Tuning a nanobody against a bacterial SnoaL-like protein

The target is a bacterial SnoaL-like domain-containing protein: MTAKETILAFVEKINRHDLQGIVSLMTENHIFIDSGGNKVQGREKMLKAWQGYFQMMPDYHIQVEKIFRNQEEVVLLGTAKGTYATGGKLLKENQWEIPAAWRAKVKNGLVKEWQVYADNSVVVKIMEGNRN

The starting nanobody, numbered sequentially along its chain: EVQLVESGGGLVQPGGSLRLSCAASGRIDVPLFMGWYRQAPGKGRELVAGIYTFVGGIGYADSVKGRFTISRDNAKNTLYLQMNSLRPEDTAVYYCAFKVLYDKYGKLTRYEYWGQGTLVTVSS

Predicted structure:
């Protein structure tokens, strides 16, 4: 599989919320970098991170609009959306949709690095408004 | 067992600065939120500043924006609060809190670890 094909498959697993599919496409020492620069490393930690995130955002979705590739690096431009679940419900006021970009690095047909570029201030405000 | 140990509180004059530290002992896998709360005498506990990991955001209470900075040391699993331009209304017990979705056994739960608190007194 090409780097582009690998990353599109990875996004498809994310959009299906397929935890095992996501992890199966990661290198053993996979590095995730969130939009604030916080890092999570390794398949086991990433499985827990994605599971927790899908609990908070049960309808999380990545819409890919443009793809750029140079060798083993892929950049996606698009939109991220979801709803912060409260009391097990997806309330309309907790819906969010933001522009986003992702930088991915592929090694041996697996995703080695996945970095998010987005302004998550809207999402944080929603989460803080549902605290207490 | 995870313990949060706060340090850096004390007595300071208005306009002064303090830096609070919160060190986590034990293993916390994939924290969701790391933050500082405070409780002034006769008041409820309020969020001062927080880092939302995996989401990738930082939140501040309006009363501290521009004066306080939350940060973490990725290598030491330590959370900091730099407090500048301190005012008498900042006087409170400051608590560190880590919130996770998984307990130490790997069960999906909302679990919160809290420090014991450190007193900050801003007075002339």
């Amino acid at each position: 599989m090409t780097a582009k094909e690998t990353i599109l498959a990875f996004v498809e697993k994310i959009n299906r919320h397929d935890l095992q599919g996501i992890v199966s496409l990661m290198t053993e020492n996979h590095i995730f970098i969130d939009s604030g620069g916080n890092k999570v490393q390794g398949r086991e930690k990433m499985l827990k991170a994605w599971q927790g995130y899908f609990q908070m955002m049960p309808d999380y979705h990545i819409q890919v609009e443009k793809i750029f590739r140079n060798q083993e690096e892929v950049v996606l431009l698009g939109t991220a959306k979801g709803t912060y679940a409260t009391g097990g419900k997806l309330l309309k006021e907790n819906q969010w949709e933001i522009p986003a970009a992702w930088r991915a690095k592929v090694k041996n047909g697996l995703v080695k690095e996945w970095q998010v570029y987005a302004d998550n201030s809207v999402v944080v405000k929603i989460m803080e408004g549902n605290r207490n | 067992e995870v313990q949060l140990v706060e340090s850096g509180g004390g007595l300071v004059q208005p306009g002064g600065s303090l830096r609070l530290s919160c060190a986590a002992s034990g293993r916390i896998d994939v924290p969701l939120f790391m933050g500082w709360y405070r409780q002034a005498p006769g008041k409820g506990r309020e969020l001062v500043a927080g880092i939302y990991t995996f989401v990738g955001g930082i939140g501040y209470a309006d009363s501290v924006k521009g004066r306080f900075t939350i940060s973490r040391d990725n290598a030491k699993n330590t959370l900091y609060l730099q407090m500048n331009s301190l005012r008498p209304e900042d006087t409170a017990v400051y608590y560190c809190a880590f919130k996770v979705l998984y307990d130490k056994y790997g069960k999906l739960t909302r679990y919160e670890y809290w420090g014991q608190g450190t007193l900050v007194t801003v007075s002339s």

All structures and binding outcomes here are computer predictions, not measurements.

1. Problem: Binder Ile58, in CDR2, grazes target Val124. Does Ile58→Thr damage binding? Solution: It doesn't; predicted binding holds steady. Threonine grazes the same valine, so this marginal contact seems indifferent to a smaller, more polar side chain. Ile58 stays.

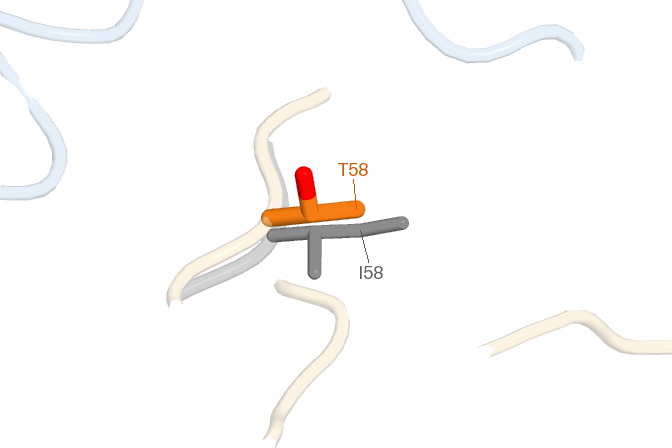
Ile58→Thr, with the old side chain gray and the new one orange; target residues, blue in close-ups, are too distant to appear here. In every panel, a dashed line is a polar contact in that particular model; the discussion ignores those that don't recur across predictions.

2. Problem: Binder Gly56, in CDR2, makes a backbone hydrogen bond to target Ser35. Which binds more strongly, Gly56→Thr or the working design? Solution: The working design, by a wide predicted margin. The binder shifts, and threonine trades Ser35 for target Asn120 and Val123. New bonds to target Glu128 don't compensate. The loop probably needs glycine's small size or backbone flexibility.

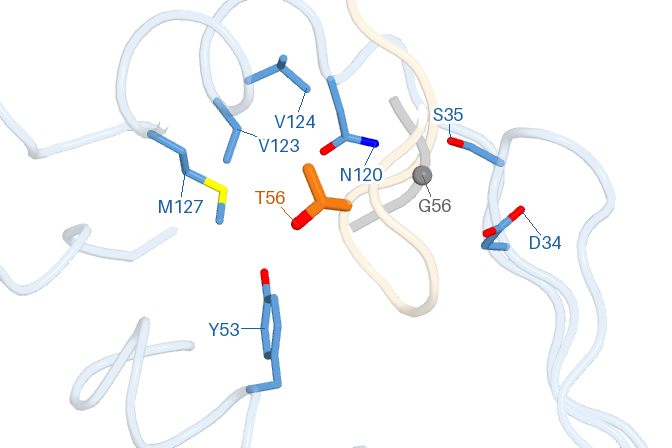
Gly56→Thr amid target residues including Ser35, Asn120 and Val123.

3. Problem: Binder Leu101, in CDR3, rests against target Gly52. Does Leu101→Arg compromise binding? Solution: No, modelled binding is intact. Arginine only brushes target Met56 and Tyr84, suggesting the Gly52 contact is dispensable. The working design keeps leucine.

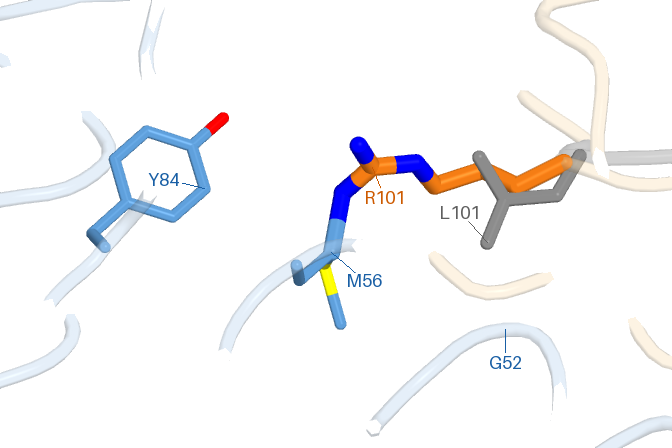
Leu101→Arg near target Gly52, Met56 and Tyr84.

4. Problem: Binder Leu32, in CDR1, leans on target Met56, while Thr53 meets target Asn38 and Ile58 skims target Val124. Does Leu32→Ile + Thr53→Leu + Ile58→Phe improve binding? Solution: Yes, predicted binding goes up, and this becomes the working design. Ile32 scarcely reaches Met56, Leu53 keeps Asn38, Phe58 covers target Gly36, and binder Val30 picks up target Lys48. Added nonpolar packing may help, but no single change can take the credit.

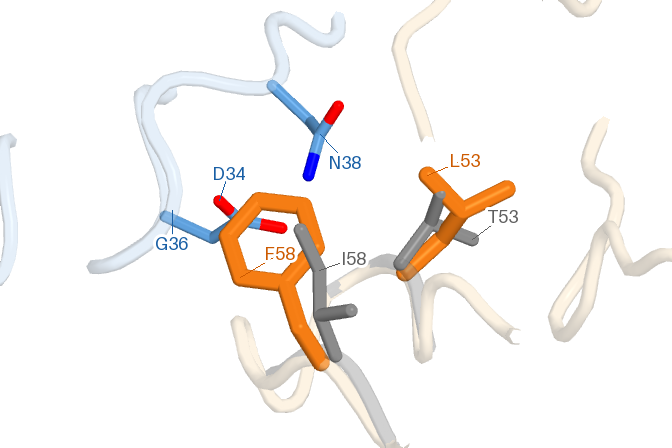
Thr53→Leu + Ile58→Phe beside target Asp34, Gly36 and Asn38.

5. Problem: Binder Ile32 lightly touches target Met56, and Gly56 hydrogen-bonds through its backbone to target Ser35 and Gly36. Does Ile32→Thr + Gly56→Tyr hurt binding? Solution: It does; predicted binding suffers badly, with no reliable pose emerging. A bulky ring replacing glycine is the likelier culprit, given mutant 2. Neither change is kept.

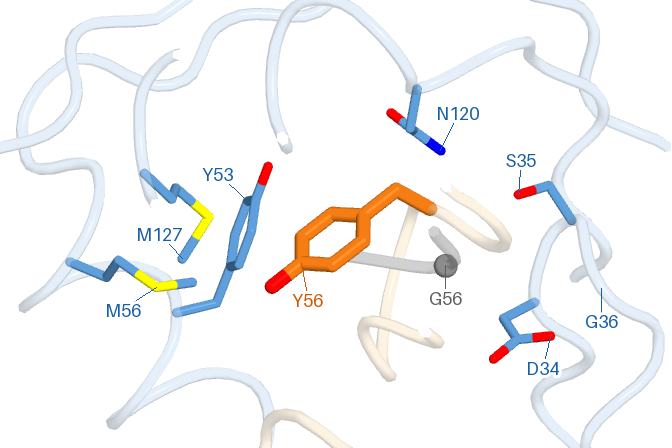
Gly56→Tyr with target Ser35, Gly36 and Asn120 among its neighbors.

6. Problem: Binder Phe54 nestles among target Phe32, Met46, Ala49, Trp50 and Tyr53. Binder Val55 touches target Tyr53, Asn120, Val123 and Met127, and binder Lys99 sits near the like-charged target Arg131. How does Phe54→Ile + Val55→His + Lys99→Glu compare with the working design? Solution: The working design is predicted to bind more strongly, and stays. His55 adds hydrogen bonds and Glu99 forms a salt bridge with Arg131, but Ile54 packs only against Phe32 and Tyr53. An underfilled hydrophobic pocket plausibly outweighs the polar gains.

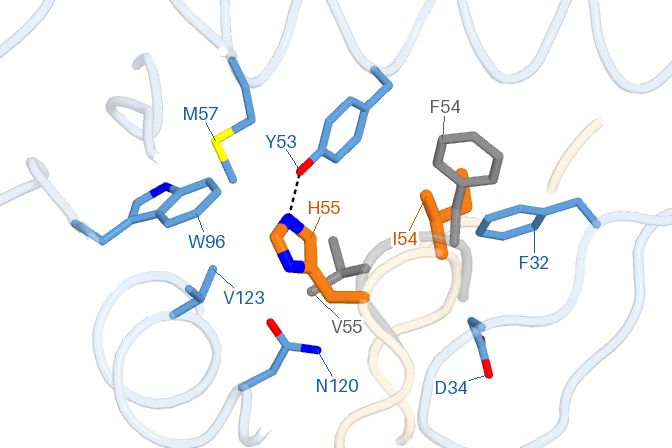
Val55→His + Phe54→Ile near target Phe32, Tyr53 and Asn120.

7. Problem: Binder Val30, in CDR1, lies against target Lys48 and Ala49, Phe54 fills the pocket, and Gly56 bonds to target Ser35 and Gly36. Is binding compromised by Val30→Glu + Phe54→Tyr + Gly56→Asn? Solution: Yes, severely, in the prediction, and the mutant is dropped. No dependable complex forms. Losing glycine could suffice, though a hydroxyl in the pocket or a charge at 30 may contribute.

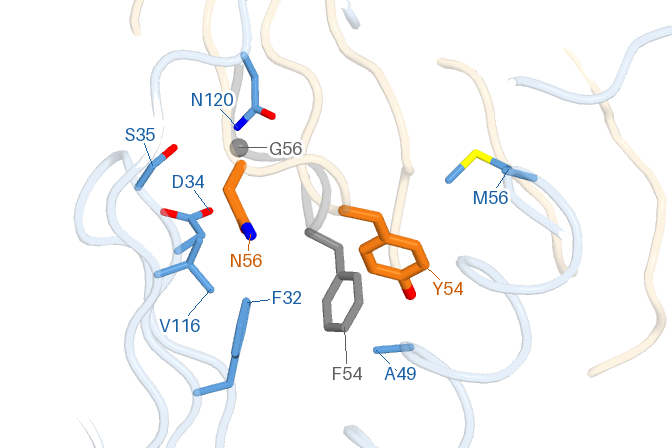
Phe54→Tyr + Gly56→Asn near target Phe32, Asp34, Ser35 and Ala49.

8. Problem: Binder Phe58 sits on target Gly36, while Arg110, in CDR3, has no lasting contact. Does Phe58→Ile + Arg110→Ser make a better binder? Solution: Yes, computed binding rises, and both changes carry forward. The restored Ile58 grazes target Val124, Ser110 makes no steady contact, and binder Lys99 no longer crowds target Arg131. Reduced repulsion could explain the gain, but the two changes are not separated.

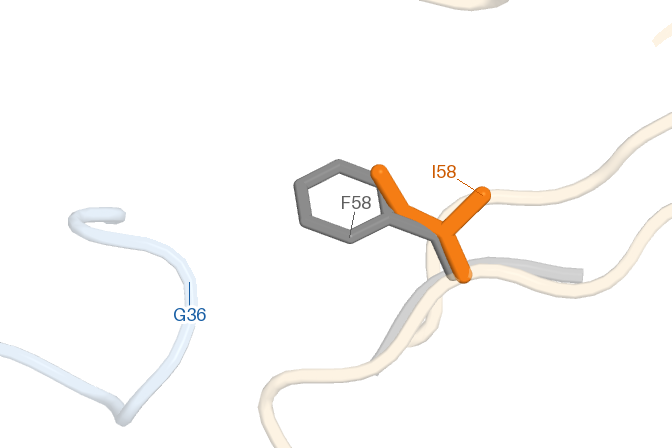
Phe58→Ile beside target Gly36.

9. Problem: Binder Ile32 now has no steady partner, Ile51 brushes target Asn38, and Phe54 occupies the pocket. Does Ile32→Leu + Ile51→Glu + Phe54→Leu damage binding? Solution: It does; predicted binding falls sharply, so the working design stands. Leu32 regains target Met56 and Glu51 hydrogen-bonds to Asn38, but Leu54 packs only against target Ala49. Again, an aliphatic side chain seems a poor substitute for the ring, though the new charge may also cost something.

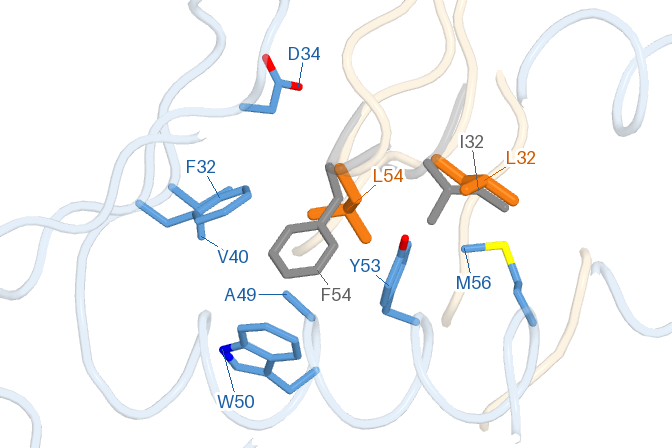
Phe54→Leu + Ile32→Leu with target Phe32, Ala49, Trp50, Tyr53 and Met56.

10. Problem: Binder Gly56 holds target Ser35, and Leu101 touches target Gly52. Which binds better, Gly56→Leu + Leu101→Ile or the working design? Solution: The working design is modelled as far stronger. Ile101 keeps Gly52, but the binder moves, Leu56 swaps Ser35 for target Asn120, and binder Leu53 leaves target Asn38. The resemblance to mutant 2 points to position 56.

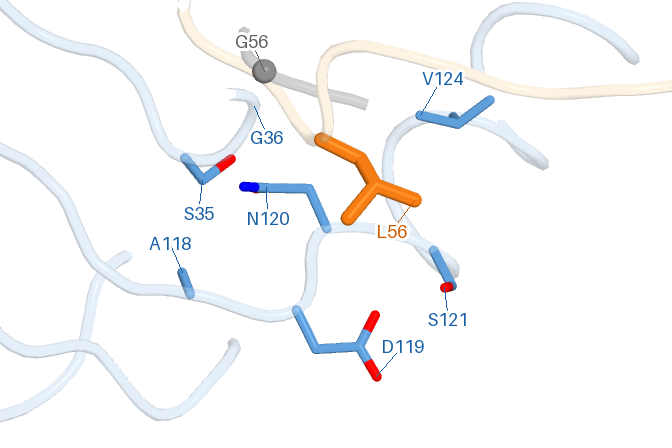
Gly56→Leu near target Ser35, Gly36 and Asn120.

11. Problem: Binder Lys107, in CDR3, makes no persistent contact with the target. Does Lys107→Arg compromise binding? Solution: No, predicted binding is essentially unchanged. Arginine keeps the charge and likewise finds no partner, so Lys107 remains.

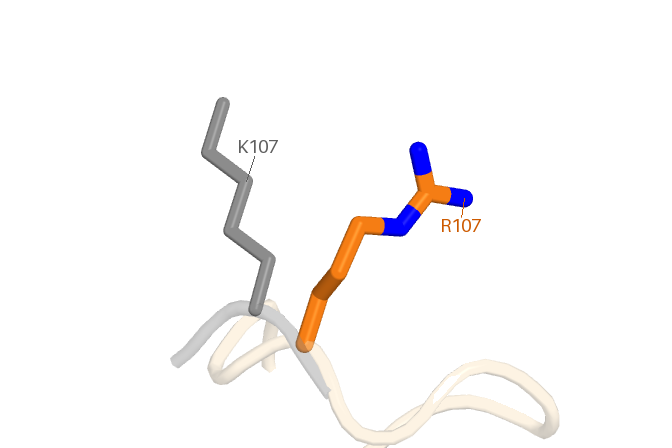
Lys107→Arg, with no target residue near enough to draw.

12. Problem: Binder Gly57 skims target Val124, while Tyr102 lies along target Lys48 and Gln51 and hydrogen-bonds to the Lys48 backbone. Does Gly57→Ala + Tyr102→Phe improve binding? Solution: No, the mutant is expected to bind worse and is set aside. Phe102 lacks the hydroxyl, loses that bond and rests on target Gln51 and Gly52. Ala57 meets target Asn120, while binder Tyr52 and Val55 both lose target Met127. Either change could be responsible.

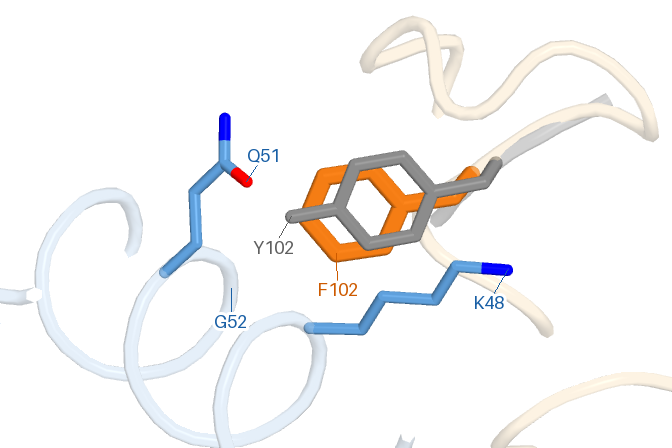
Tyr102→Phe alongside target Lys48, Gln51 and Gly52.

13. Problem: Binder Phe33, in CDR1, presses against target Arg131, and Gly56 bonds to target Ser35. Does Phe33→Leu + Gly56→Ser harm binding? Solution: It does, heavily, in the prediction, and neither change survives. The mutant finds no convincing pose. Even serine may be too much at 56, although losing the ring beside Arg131 clouds that reading.

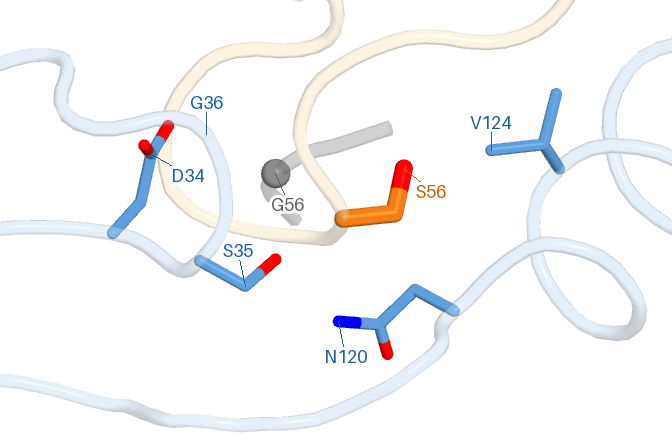
Gly56→Ser near target Asp34, Ser35, Gly36 and Asn120.

14. Problem: Binder Gly59, in CDR2, just reaches target Val124 and Glu128. Which binds more strongly, Gly59→Glu or the working design? Solution: The working design keeps the predicted lead. Glu59 brushes the same pair, while binder Tyr52 loses its packing on Glu128 and binder Val30 leaves target Lys45. Placing one carboxylate near another is probably unfavorable.

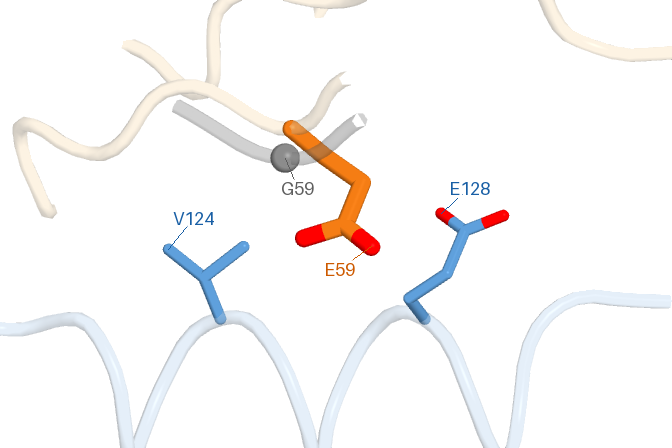
Gly59→Glu next to target Val124 and Glu128.

15. Problem: Binder Asp103, in CDR3, has no stable contact with the target. Does Asp103→Leu compromise binding? Solution: No, it greatly strengthens predicted binding and joins the working design. Leu103 packs against target Lys48, and binder Leu108 gains Lys48 and target Gln51, while binder Leu101 and Tyr102 give up some packing. Lysine has a long hydrocarbon stem beneath its charge, and the two leucines likely benefit from covering it.

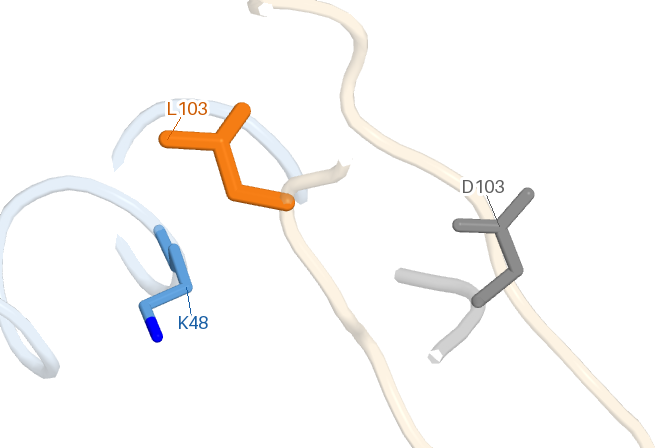
Asp103→Leu at target Lys48, with the old binder overlaid on the new pose.

16. Problem: Binder Phe33 now only grazes target Arg131, Gly56 bonds to target Ser35, and Leu103 covers target Lys48. Does Phe33→Met + Gly56→Ser + Leu103→Asn help binding? Solution: No, predicted binding is much worse, with no trustworthy pose, and the mutant is discarded. It removes both the glycine and the helpful leucine, and either loss could matter.

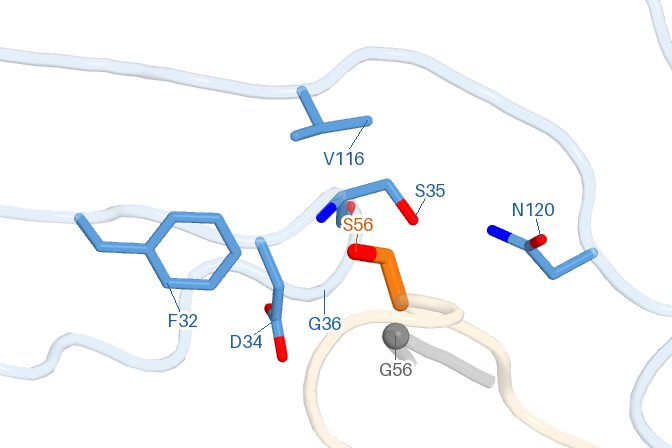
Gly56→Ser amid target residues including Asp34, Ser35 and Asn120.

17. Problem: Binder Phe33 skims target Arg131, Leu53 contacts target Asn38, and Leu108 lies on target Lys48 and Gln51. Does Phe33→Gly + Leu53→Phe + Leu108→Ser damage binding? Solution: It does; computed binding drops steeply, so all three are left behind. Gly33 has no steady contact, Phe53 keeps Asn38, and Ser108 exchanges its packing for a hydrogen bond to target Gln55. Binder Val30 and Phe54 also shed contacts. Lost nonpolar packing is a plausible cause, but cannot be pinned on one change.

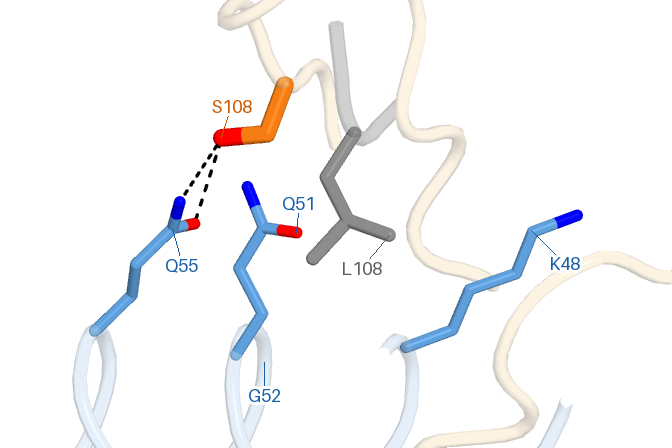
Leu108→Ser near target Lys48, Gln51 and Gln55.

18. Problem: Binder Tyr52, in CDR2, spans target Val124, Met127 and Glu128 and hydrogen-bonds to Glu128 and target Arg131. How does Tyr52→Ala compare with the working design? Solution: The working design is predicted to be far stronger, and the mutant has no credible pose. Alanine offers neither ring nor hydroxyl, so this lone change suggests that Tyr52 is an anchor.

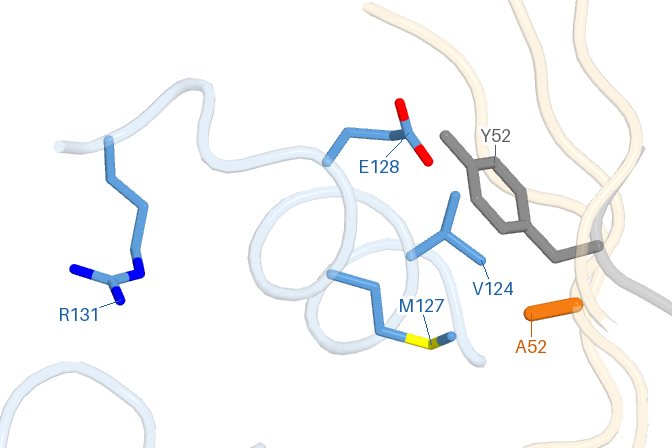
Tyr52→Ala facing target Val124, Met127, Glu128 and Arg131.

The best design overall is mutant 15, which carries Leu32→Ile + Thr53→Leu + Asp103→Leu + Arg110→Ser and is predicted, with a confidently modelled interface, to bind far better than the start: EVQLVESGGGLVQPGGSLRLSCAASGRIDVPIFMGWYRQAPGKGRELVAGIYLFVGGIGYADSVKGRFTISRDNAKNTLYLQMNSLRPEDTAVYYCAFKVLYLKYGKLTSYEYWGQGTLVTVSS

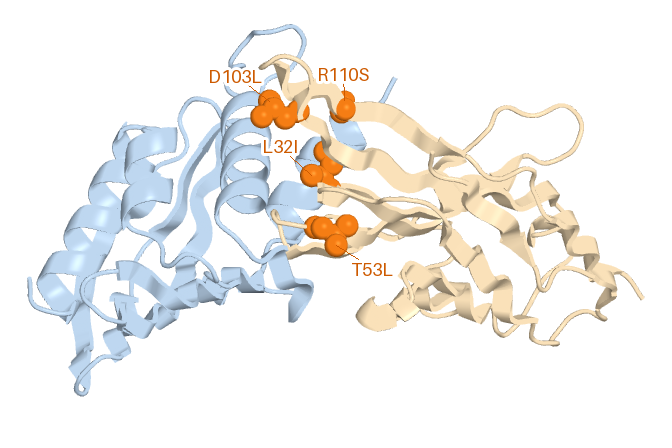
The final complex, with the target pale blue, the binder pale orange and side chains that differ from the start as orange spheres.

For this target, the predictions favor an interface built around the binder's CDR2. It wants tyrosine at 52 to pack and hydrogen-bond along the target's Val124–Glu128 helix, phenylalanine at 54 for the pocket lined by target Phe32, Met46, Ala49, Trp50 and Tyr53, and glycine at 56 against target Ser35. Binder Leu53 and Val55 add packing, and framework Tyr37 and Arg72 hydrogen-bond to target Arg131 and Asn38.

Around target Lys48, the predictions favor nonpolar cover from binder Val30, Leu103 and Leu108, with binder Asp29 supplying a salt bridge. Binder positions 58, 101 and 107 tolerate the changes tried alone. The things to avoid are any side chain at 56, a truncated 52, an acid at 59 and, less certainly because those changes came in groups, a smaller residue at 54. New hydrogen bonds and salt bridges do not rescue predicted binding in the mutants that give up this core packing.